Q: How can a small protein grip a surface where exposed aromatic and aliphatic side chains lie among charged and polar ones? That is the problem at this site on a pentapeptide repeat-containing protein from Ktedonobacterales.

The target: MANQHHLNLLHRGCDTWNRWRKHHPQTRLNLRHADLSESNLSGIDFSETSLCEADLKDANLAEANLSGADLTNAVLIWTFLSRADLSEAKLRGADLSGADLSETNLVEADLSGASLTGAYLKEVDLSGANLQGANLNGAVLVNVNLEGVTLDGASLKGARLIGTKLTPRLAVASRA

The starting minibinder, 63 residues long: ELKEYLVTAKGAKQSSRVSFHYFATGKSKEEVKENPPPDVVEFAKKRKITNIEVIEIEETELQ

Folding the sequences together gives this model.
Amino acid sequence: MANQHHLNLLHRGCDTWNRWRKHHPQTRLNLRHADLSESNLSGIDFSETSLCEADLKDANLAEANLSGADLTNAVLIWTFLSRADLSEAKLRGADLSGADLSETNLVEADLSGASLTGAYLKEVDLSGANLQGANLNGAVLVNVNLEGVTLDGASLKGARLIGTKLTPRLAVASRA
Amino acid sequence: ELKEYLVTAKGAKQSSRVSFHYFATGKSKEEVKENPPPDVVEFAKKRKITNIEVIEIEETELQ
């Protein structure tokens, strides 16, 4: 359950939320199970925030700070995440189907078991990211460096790779 | 000759700007810019994205 006081703070708007965060940097905010679908959250500071099982479908999180956020099992279908910071975020089992992840920082993020079906990944930083068992079927990867990324068990059936170099194993997976 | 392009567009959603991407086929970047695929238009409408402007068009290297 989300903390009602934290939800009330969010409902006062992103600028109010961000100012509060600046003055309370040690408070870990709880938005678990929150319905944030279709919300305009561009530029919001959700760093270190619990968003487990939150519904963020079709929300605008462009340029949001989600570093270290817990998005385990969150619904991020069609979410706009361009230029967001998701470094060290917990995204295990999250549904990012159709999400726009252009220029997203995913350094050291845990995407194990996540769905990225049909997601758009242009110039994403995946350094140190864990994509073990992730579903990238139909995803569009543009100018992405996949070296050193943990991809064991990931699926790339029908993925489109543009300016993105494949390892021999990834080439087999993308053609299936 | 028909070529495939990756199109980047921006539109308005709830008074903020969002970007999205789609593939389109045409004889030139100009044709593709002026003729968005009907299924893309319908999908944008369903997501309440309006005032769509094409920002970038890249020819893809088809196989």
């Amino acid at each position: 359950m989300a903390n009602q006081h934290h939800l009330n703070l969010l409902h006062r708007g992103c600028d109010t939320w961000n100012r509060w965060r600046k003055h309370h940097p040690q408070t870990r905010l709880n938005l678990r199970h929150a319905d944030l679908s279709e919300s305009n959250l561009s530029g919001i500071d959700f760093s270190e925030t619990s968003l487990c099982e939150a519904d963020l479908k079709d929300a605008n999180l462009a340029e949001a700070n989600l570093s270290g956020a817990d998005l385990t099992n969150a619904v991020l279908i069609w979410t706009f995440l361009s230029r967001a910071d998701l470094s060290e975020a917990k995204l295990r089992g999250a549904d990012l189907s159709g999400a726009d992840l252009s220029e997203t920082n995913l350094v050291e993020a845990d995407l194990s078991g996540a769905s990225l079906t049909g997601a758009y990944l242009k110039e994403v930083d995946l350094s140190g990211a864990n994509l073990q068992g992730a579903n990238l079927n139909g995803a569009v990867l543009v100018n992405v460096n996949l070296e050193g990324v943990t991809l064991d068990g990931a699926s790339l059936k029908g993925a489109r790779l543009i300016g993105t170099k494949l390892t021999p194993r990834l080439a087999v997976a993308s053609r299936a | 000759e028909l070529k495939e392009y990756l199109v980047t567009a921006k539109g308005a959603k709830q008074s903020s700007r969002v970007s999205f991407h789609y593939f389109a086929t045409g004889k030139s970047k100009e044709e593709v810019k002026e003729n968005p695929p009907p299924d893309v238009v319908e999908f944008a409408k369903k997501r309440k994205i309006t005032n769509i402007e094409v920002i970038e068009i890249e020819e893809t290297e088809l196989q």

A: It has to cover the greasy patches while giving the polar groups partners. Every structure and binding outcome here is computed, not measured. All mutations are in the binder, and each variant is compared with the incumbent, the best design so far.

Q: Should E4W+V18Y+F20K+H21V bind worse than the start? E4 pairs with target R160, V18 lies against target N60 and F80, F20 grazes target D100, and H21 packs and hydrogen-bonds with target Y120.

A: Yes, it is predicted to bind far worse. No reliable placement emerges, perhaps because several contacts are disturbed at once.

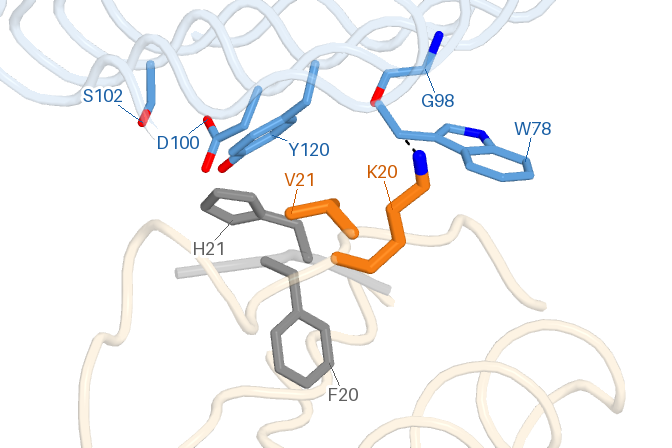
H21V and F20K near target W78, D100 and Y120, with old side chains gray, new ones orange and target residues blue. These views use one predicted model apiece and draw its polar contacts as dashes; a bond that most other predictions lack is treated as absent in the text.

Q: Is R17K+S19T a help, a hindrance or neither? R17 brushes target N60, and S19 hydrogen-bonds to target D100.

A: Neither, by prediction. K17 keeps the light touch, while T19 only skims target F80, S82 and D100. Both swaps conserve the chemistry, and the start stays.

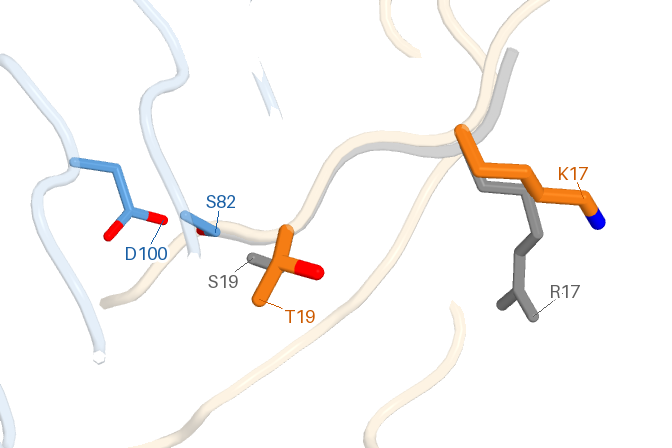
S19T and R17K with target S82 and D100.

Q: Does S19T+I55T+L62F reduce affinity? S19 bonds to target D100, I55 has no steady contact, and L62 grazes target R160.

A: No, predicted affinity seems steady. T19 touches lightly, and T55 and F62 make no lasting contact. Binder H21 gains a hydrogen bond to target D100, possibly compensating for serine's.

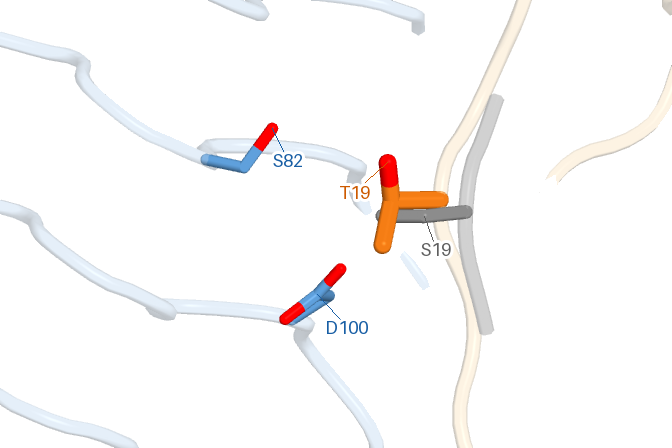
S19T with target S82 and D100.

Q: Does R17E+F20Y+R47E give the target a stronger partner? R17 and F20 make glancing contacts. R47 pairs with target D58, hydrogen-bonds to target W78's backbone and rests on target W78 and F80.

A: No, a far weaker one is predicted, with no dependable pose. Placing an acid where arginine met aspartate is a likely cause, though not an isolated one.

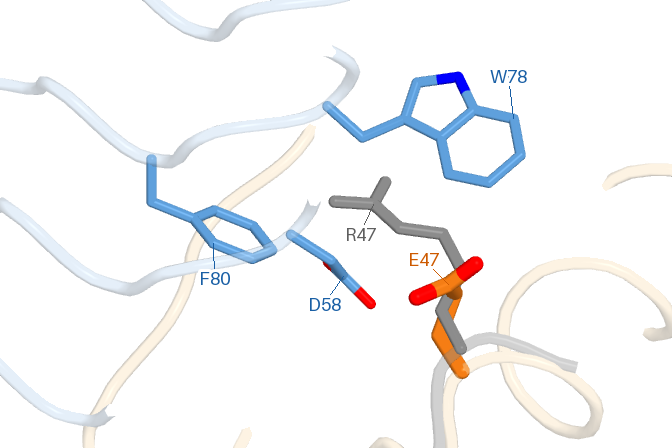
R47E overlaid on the earlier design's pose, with target D58, W78 and F80.

Q: Should K13M+R17K bind worse than the incumbent? K13 pairs with target D58 and lies on target F80; R17 brushes target N60.

A: Yes, worse in the model, and its placement is uncertain. R17K was tolerated earlier, so suspicion falls on methionine, which may suit this partly polar spot poorly.

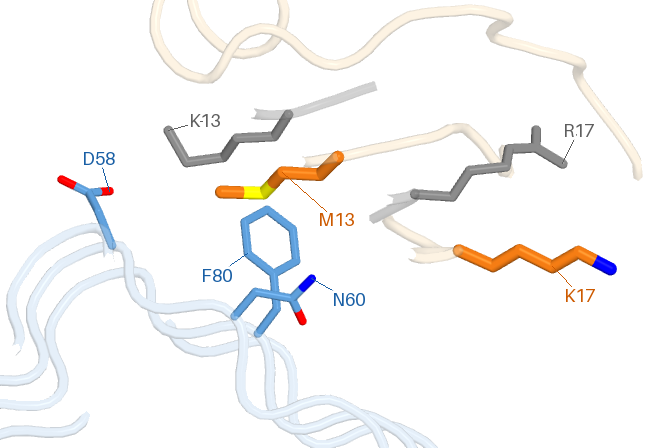
K13M and R17K with target D58, N60 and F80.

Q: What is the verdict on K13N+S19A+F20W? K13 meets target D58 and F80, while S19 bonds to target D100 and F20 grazes it.

A: A large predicted hindrance, without a settled pose. Alanine lacks the hydroxyl and tryptophan adds bulk, but the blame cannot be divided among the three mutations.

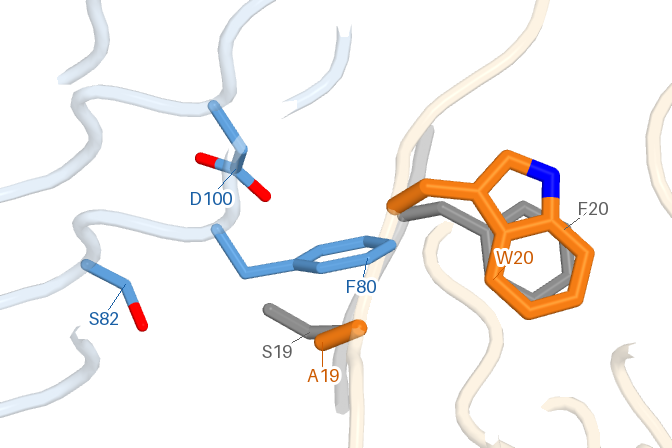
S19A and F20W with target F80, S82 and D100.

Q: Does E4M+L6A+S19I lower affinity? The old residues pair with target R160, lean on target Y120 and bond to target D100, respectively.

A: Yes, predicted affinity drops sharply, and docking is unreliable. Shrinking the leucine while replacing polar groups with hydrocarbon-rich ones plausibly removes both packing and hydrogen bonding.

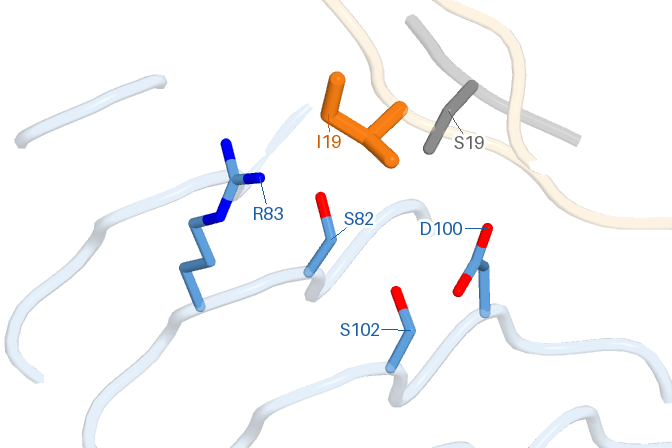
S19I with target S82, R83, D100 and S102.

Q: Does T8D+R17K+T60V make a stronger partner? T8 only grazes target Y120, R17 target N60, and T60 target R160 and I162.

A: Yes, a stronger one is predicted, and it becomes the incumbent. D8 packs and hydrogen-bonds with target Y120 and forms a salt bridge to target K122, which binder E58 releases. V60 settles on target I162, binder Q63 rests on target R160, and K17 changes little. An acid beside lysine and a nonpolar group beside isoleucine could both contribute.

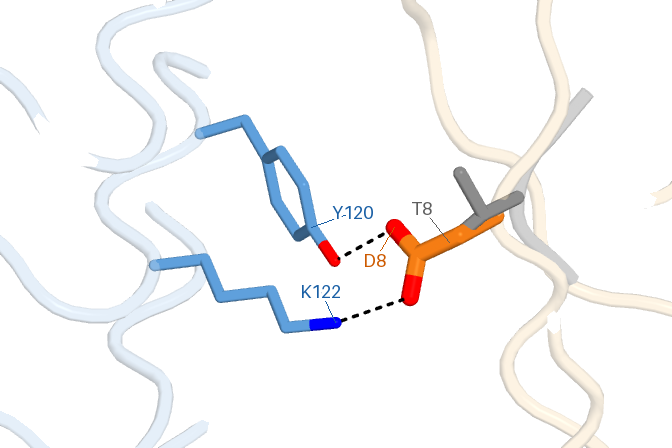
T8D with target Y120 and K122.

Q: Should Q14E+S19T+H21F+F43Y bind worse? Q14 bonds to target E38's backbone, S19 now bonds to target S82 and D100, H21 lies on target Y120, and F43 on target W78.

A: Yes, far worse by prediction, with no trustworthy pose. Glutamate cannot donate glutamine's hydrogen bond and may repel target E38, though the other mutations could matter too.

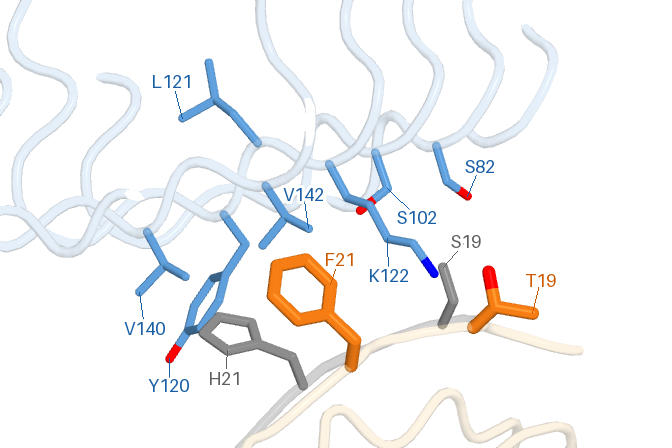
H21F and S19T with target S82, S102, Y120 and V140.

Q: Does E4Q+S15G+S19T help or hinder? E4 pairs with target R160, S15 bonds to target N40, and S19 to target S82 and D100.

A: It is predicted to help, and all three are kept. Q4 hydrogen-bonds to target R160, T19 retains serine's bonds, and G15 has no steady contact. Binder K17's backbone replaces S16 in bonding to target N60. Glycine may ease the loop's turn, but the contacts do not clearly explain the gain.

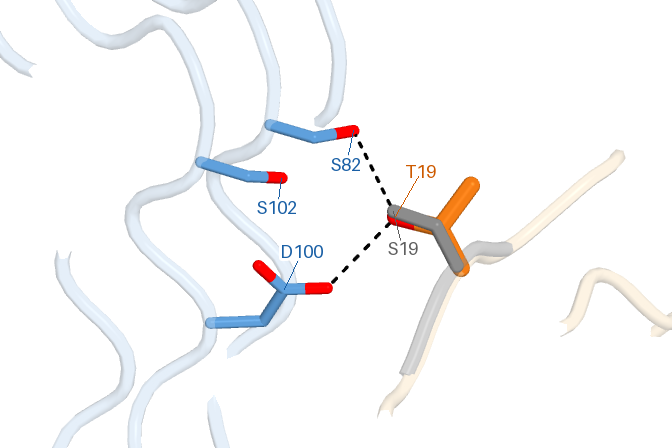
S19T with target S82, D100 and S102.

Q: Does K13N+I55T reduce affinity? K13 still meets target D58 and F80, and I55 has no steady partner.

A: No, predicted affinity rises, so both carry forward. N13 stays on target F80 without the salt bridge, and T55 remains uninvolved. Binder T19 now nestles against target S82, while K17 and V18 lose contacts with target N60. A compact polar residue may fit position 13 better, although its earlier appearance alongside S19A and F20W fared badly.

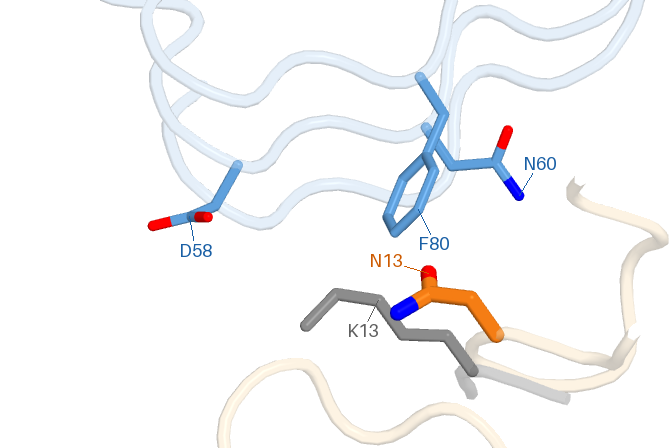
K13N with target D58, N60 and F80.

Q: Does T19Y+V60D+Q63D give a stronger partner? T19 meets target S82 and D100, V60 rests on target I162, and Q63 on target R160.

A: No, a much weaker one is expected. Y19 reaches target A62, E63, S82 and R83, and D60 pairs with target R160, but D63 disengages. Binder D8 loses its packing with target Y120, and N13 with target F80. The new bonds apparently cannot repay the lost fit.

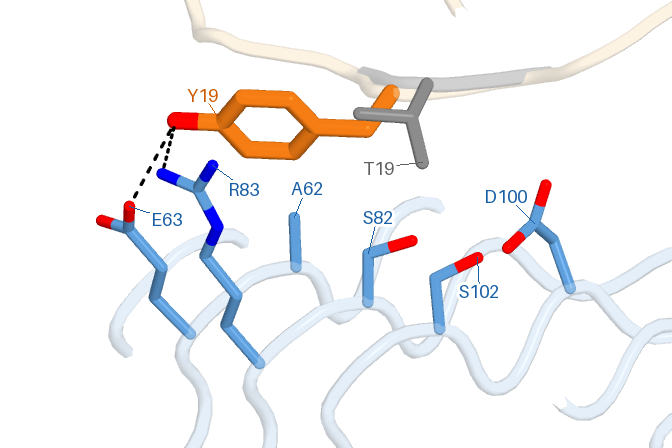
T19Y with target A62, E63, S82, R83 and D100.

Q: Should Q14N+S16Y+H21I bind worse? Q14 bonds to target E38's backbone and engages target N40, S16 also bonds to that asparagine, and H21 lies on target Y120.

A: Yes, far worse in prediction, and no pose is convincing. Shortened reach, crowding near target N40 and loss of the histidine ring are all candidates.

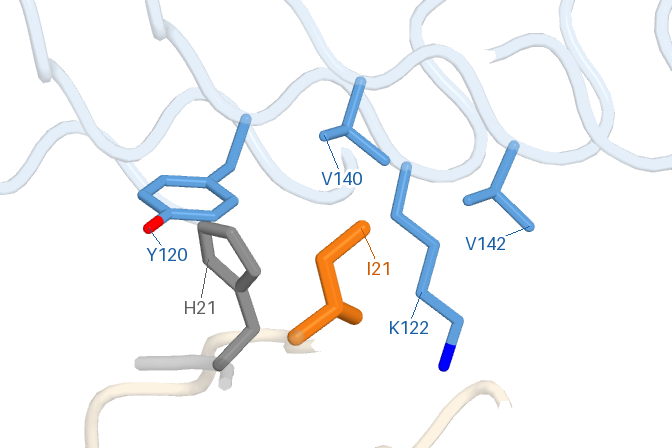
H21I with target Y120, K122, V140 and V142.

Q: What is the verdict on L6Y+K17R+E58K? L6 lies on target Y120, K17 skims target N60 and A62, and E58 skims target I162.

A: A predicted hindrance. Y6 bonds to target Y120 and packs against it and target V142 and I162, but binder D8 loses its hold on that tyrosine. R17 presses against the like-charged target R83, and K58 stays marginal. Competition and repulsion may outweigh the extra packing.

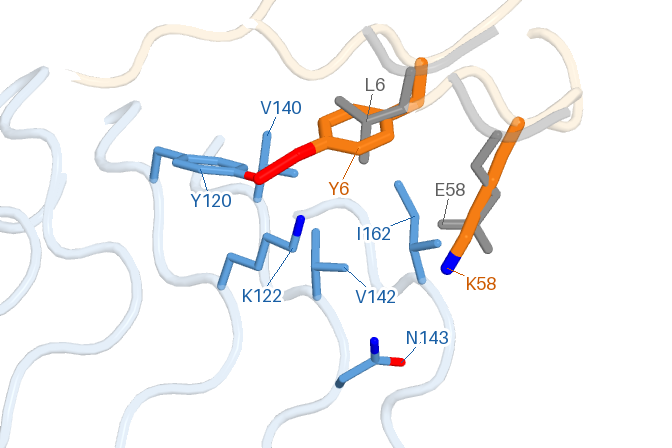
L6Y and E58K with target Y120, K122, V142 and I162.

Q: Does S16A+F23A+V60I cost affinity? S16 bonds to target N40, F23 covers target V140 and R160, and V60 meets target I162.

A: Yes, computed affinity falls steeply, and placement becomes uncertain. Removing the phenyl ring probably leaves a nonpolar patch uncovered, and the serine hydroxyl goes too.

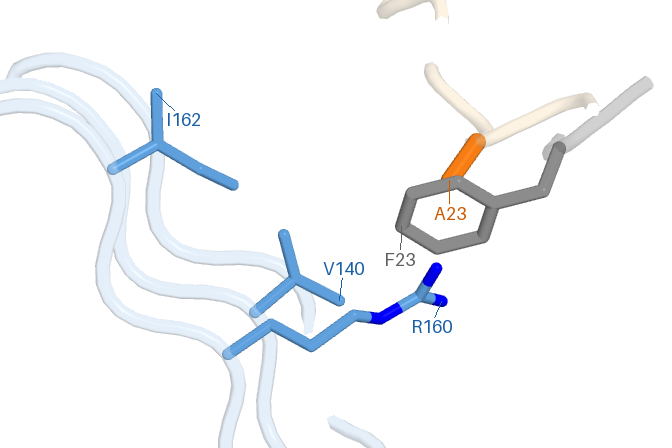
F23A with target V140, R160 and I162.

Q: Does V41I+E58Q make a stronger partner? V41 has no steady contact, and E58 grazes target I162.

A: No, an equivalent one is predicted, so the incumbent stays. I41 remains uninvolved and Q58 only brushes target V142 and I162, suggesting that both are peripheral.

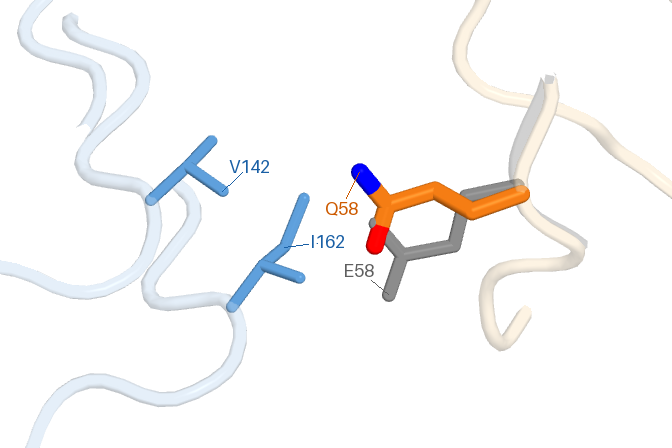
E58Q with target V142 and I162.

Q: Should D8N+S16I bind worse? D8 packs against target Y120 and K122, with a hydrogen bond and a salt bridge respectively, and S16 bonds to target N40.

A: Yes, far worse by prediction. N8 keeps only the hydrogen bond, I16 turns to target S42, and binder L6, Q14 and T19 also lose contacts. The missing charge and hydroxyl may both matter.

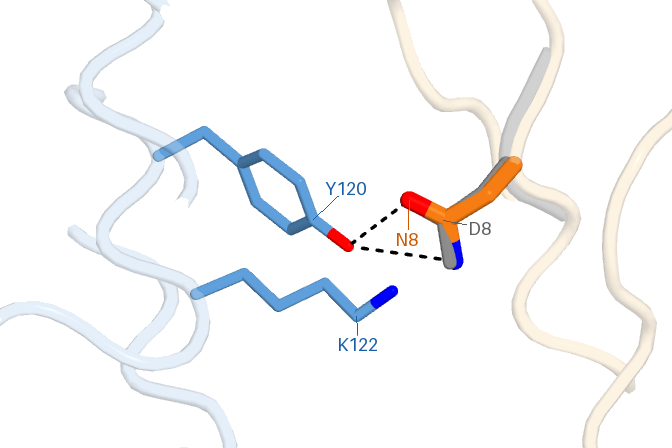
D8N with target Y120 and K122.

Q: Does A12L+V40A+I57V+L62F help or hinder? None of these residues steadily touches the target.

A: It helps in the model and becomes the incumbent. Of the four, only F62 even grazes the target, at R160, while binder L6 extends to target V142. The effect may be indirect; contacts explain little here.

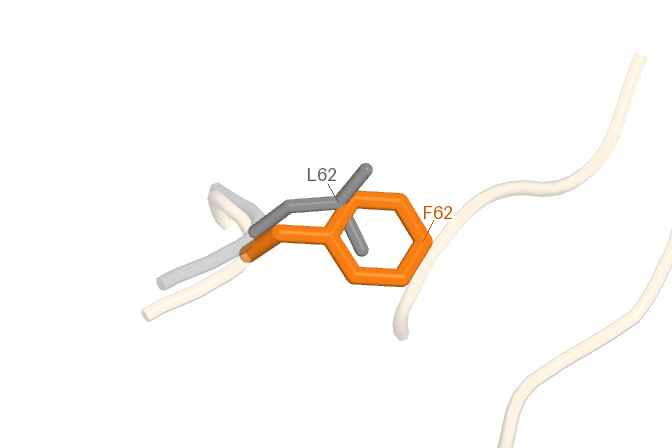
L62F, with no target residue close enough to draw.

Q: Does Q4E+N13K+E58Q reduce affinity? Q4 bonds to target R160, N13 rests on target F80, and E58 skims target V142 and I162.

A: Yes, predicted affinity decreases. E4 and K13 regain salt bridges to target R160 and D58, and Q58 stays peripheral, but binder D8 loses its packing against target K122. E58Q was tolerated before, which points toward the restored charges. Such pairs may not repay the cost of shedding water.

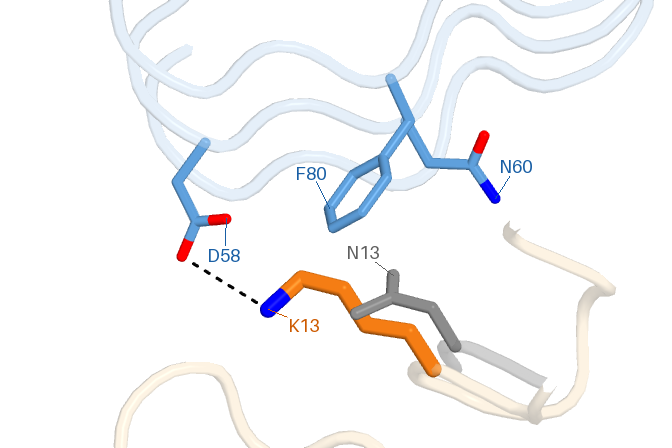
N13K with target D58, N60 and F80.

Q: Which design is best overall?

A: The one completed by A12L+V40A+I57V+L62F, which also carries T8D+R17K+T60V, E4Q+S15G+S19T and K13N+I55T. It is predicted to bind far better than the start, with a confidently modelled interface.

Its sequence: ELKQYLVDAKGLNQGSKVTFHYFATGKSKEEVKENPPPDAVEFAKKRKITNIEVTEVEEVEFQ

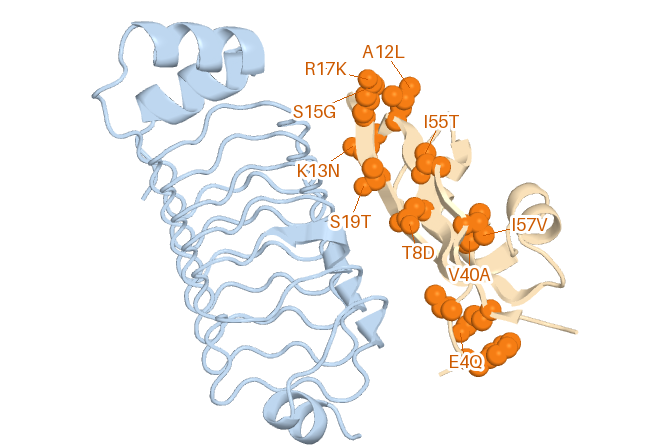
The final complex, with the target pale blue, the binder pale orange and side chains differing from the start as orange spheres.

Q: What does this target want from a binder?

A: The predictions favor nonpolar cover from binder L6, F23 and V60 over target Y120, V140, V142 and I162, with binder H21 against that tyrosine and V18 and I49 against target F80. They favor charge in particular places: binder D8 and E56 at target K122, and binder R47 between target D58, W78 and F80.

Elsewhere they favor neutral polar side chains: binder Q4 at target R160, N13 at target F80, Q14 and S16 around target N40, and a small hydroxyl residue at binder position 19 near target S82 and D100.

They disfavor bulk at binder positions 16 and 19, stripping down L6 or F23, replacing H21, removing the charge of D8 or reversing that of R47, and adding salt bridges at the expense of packing. Since the mutations came in groups, each of these preferences remains an inference.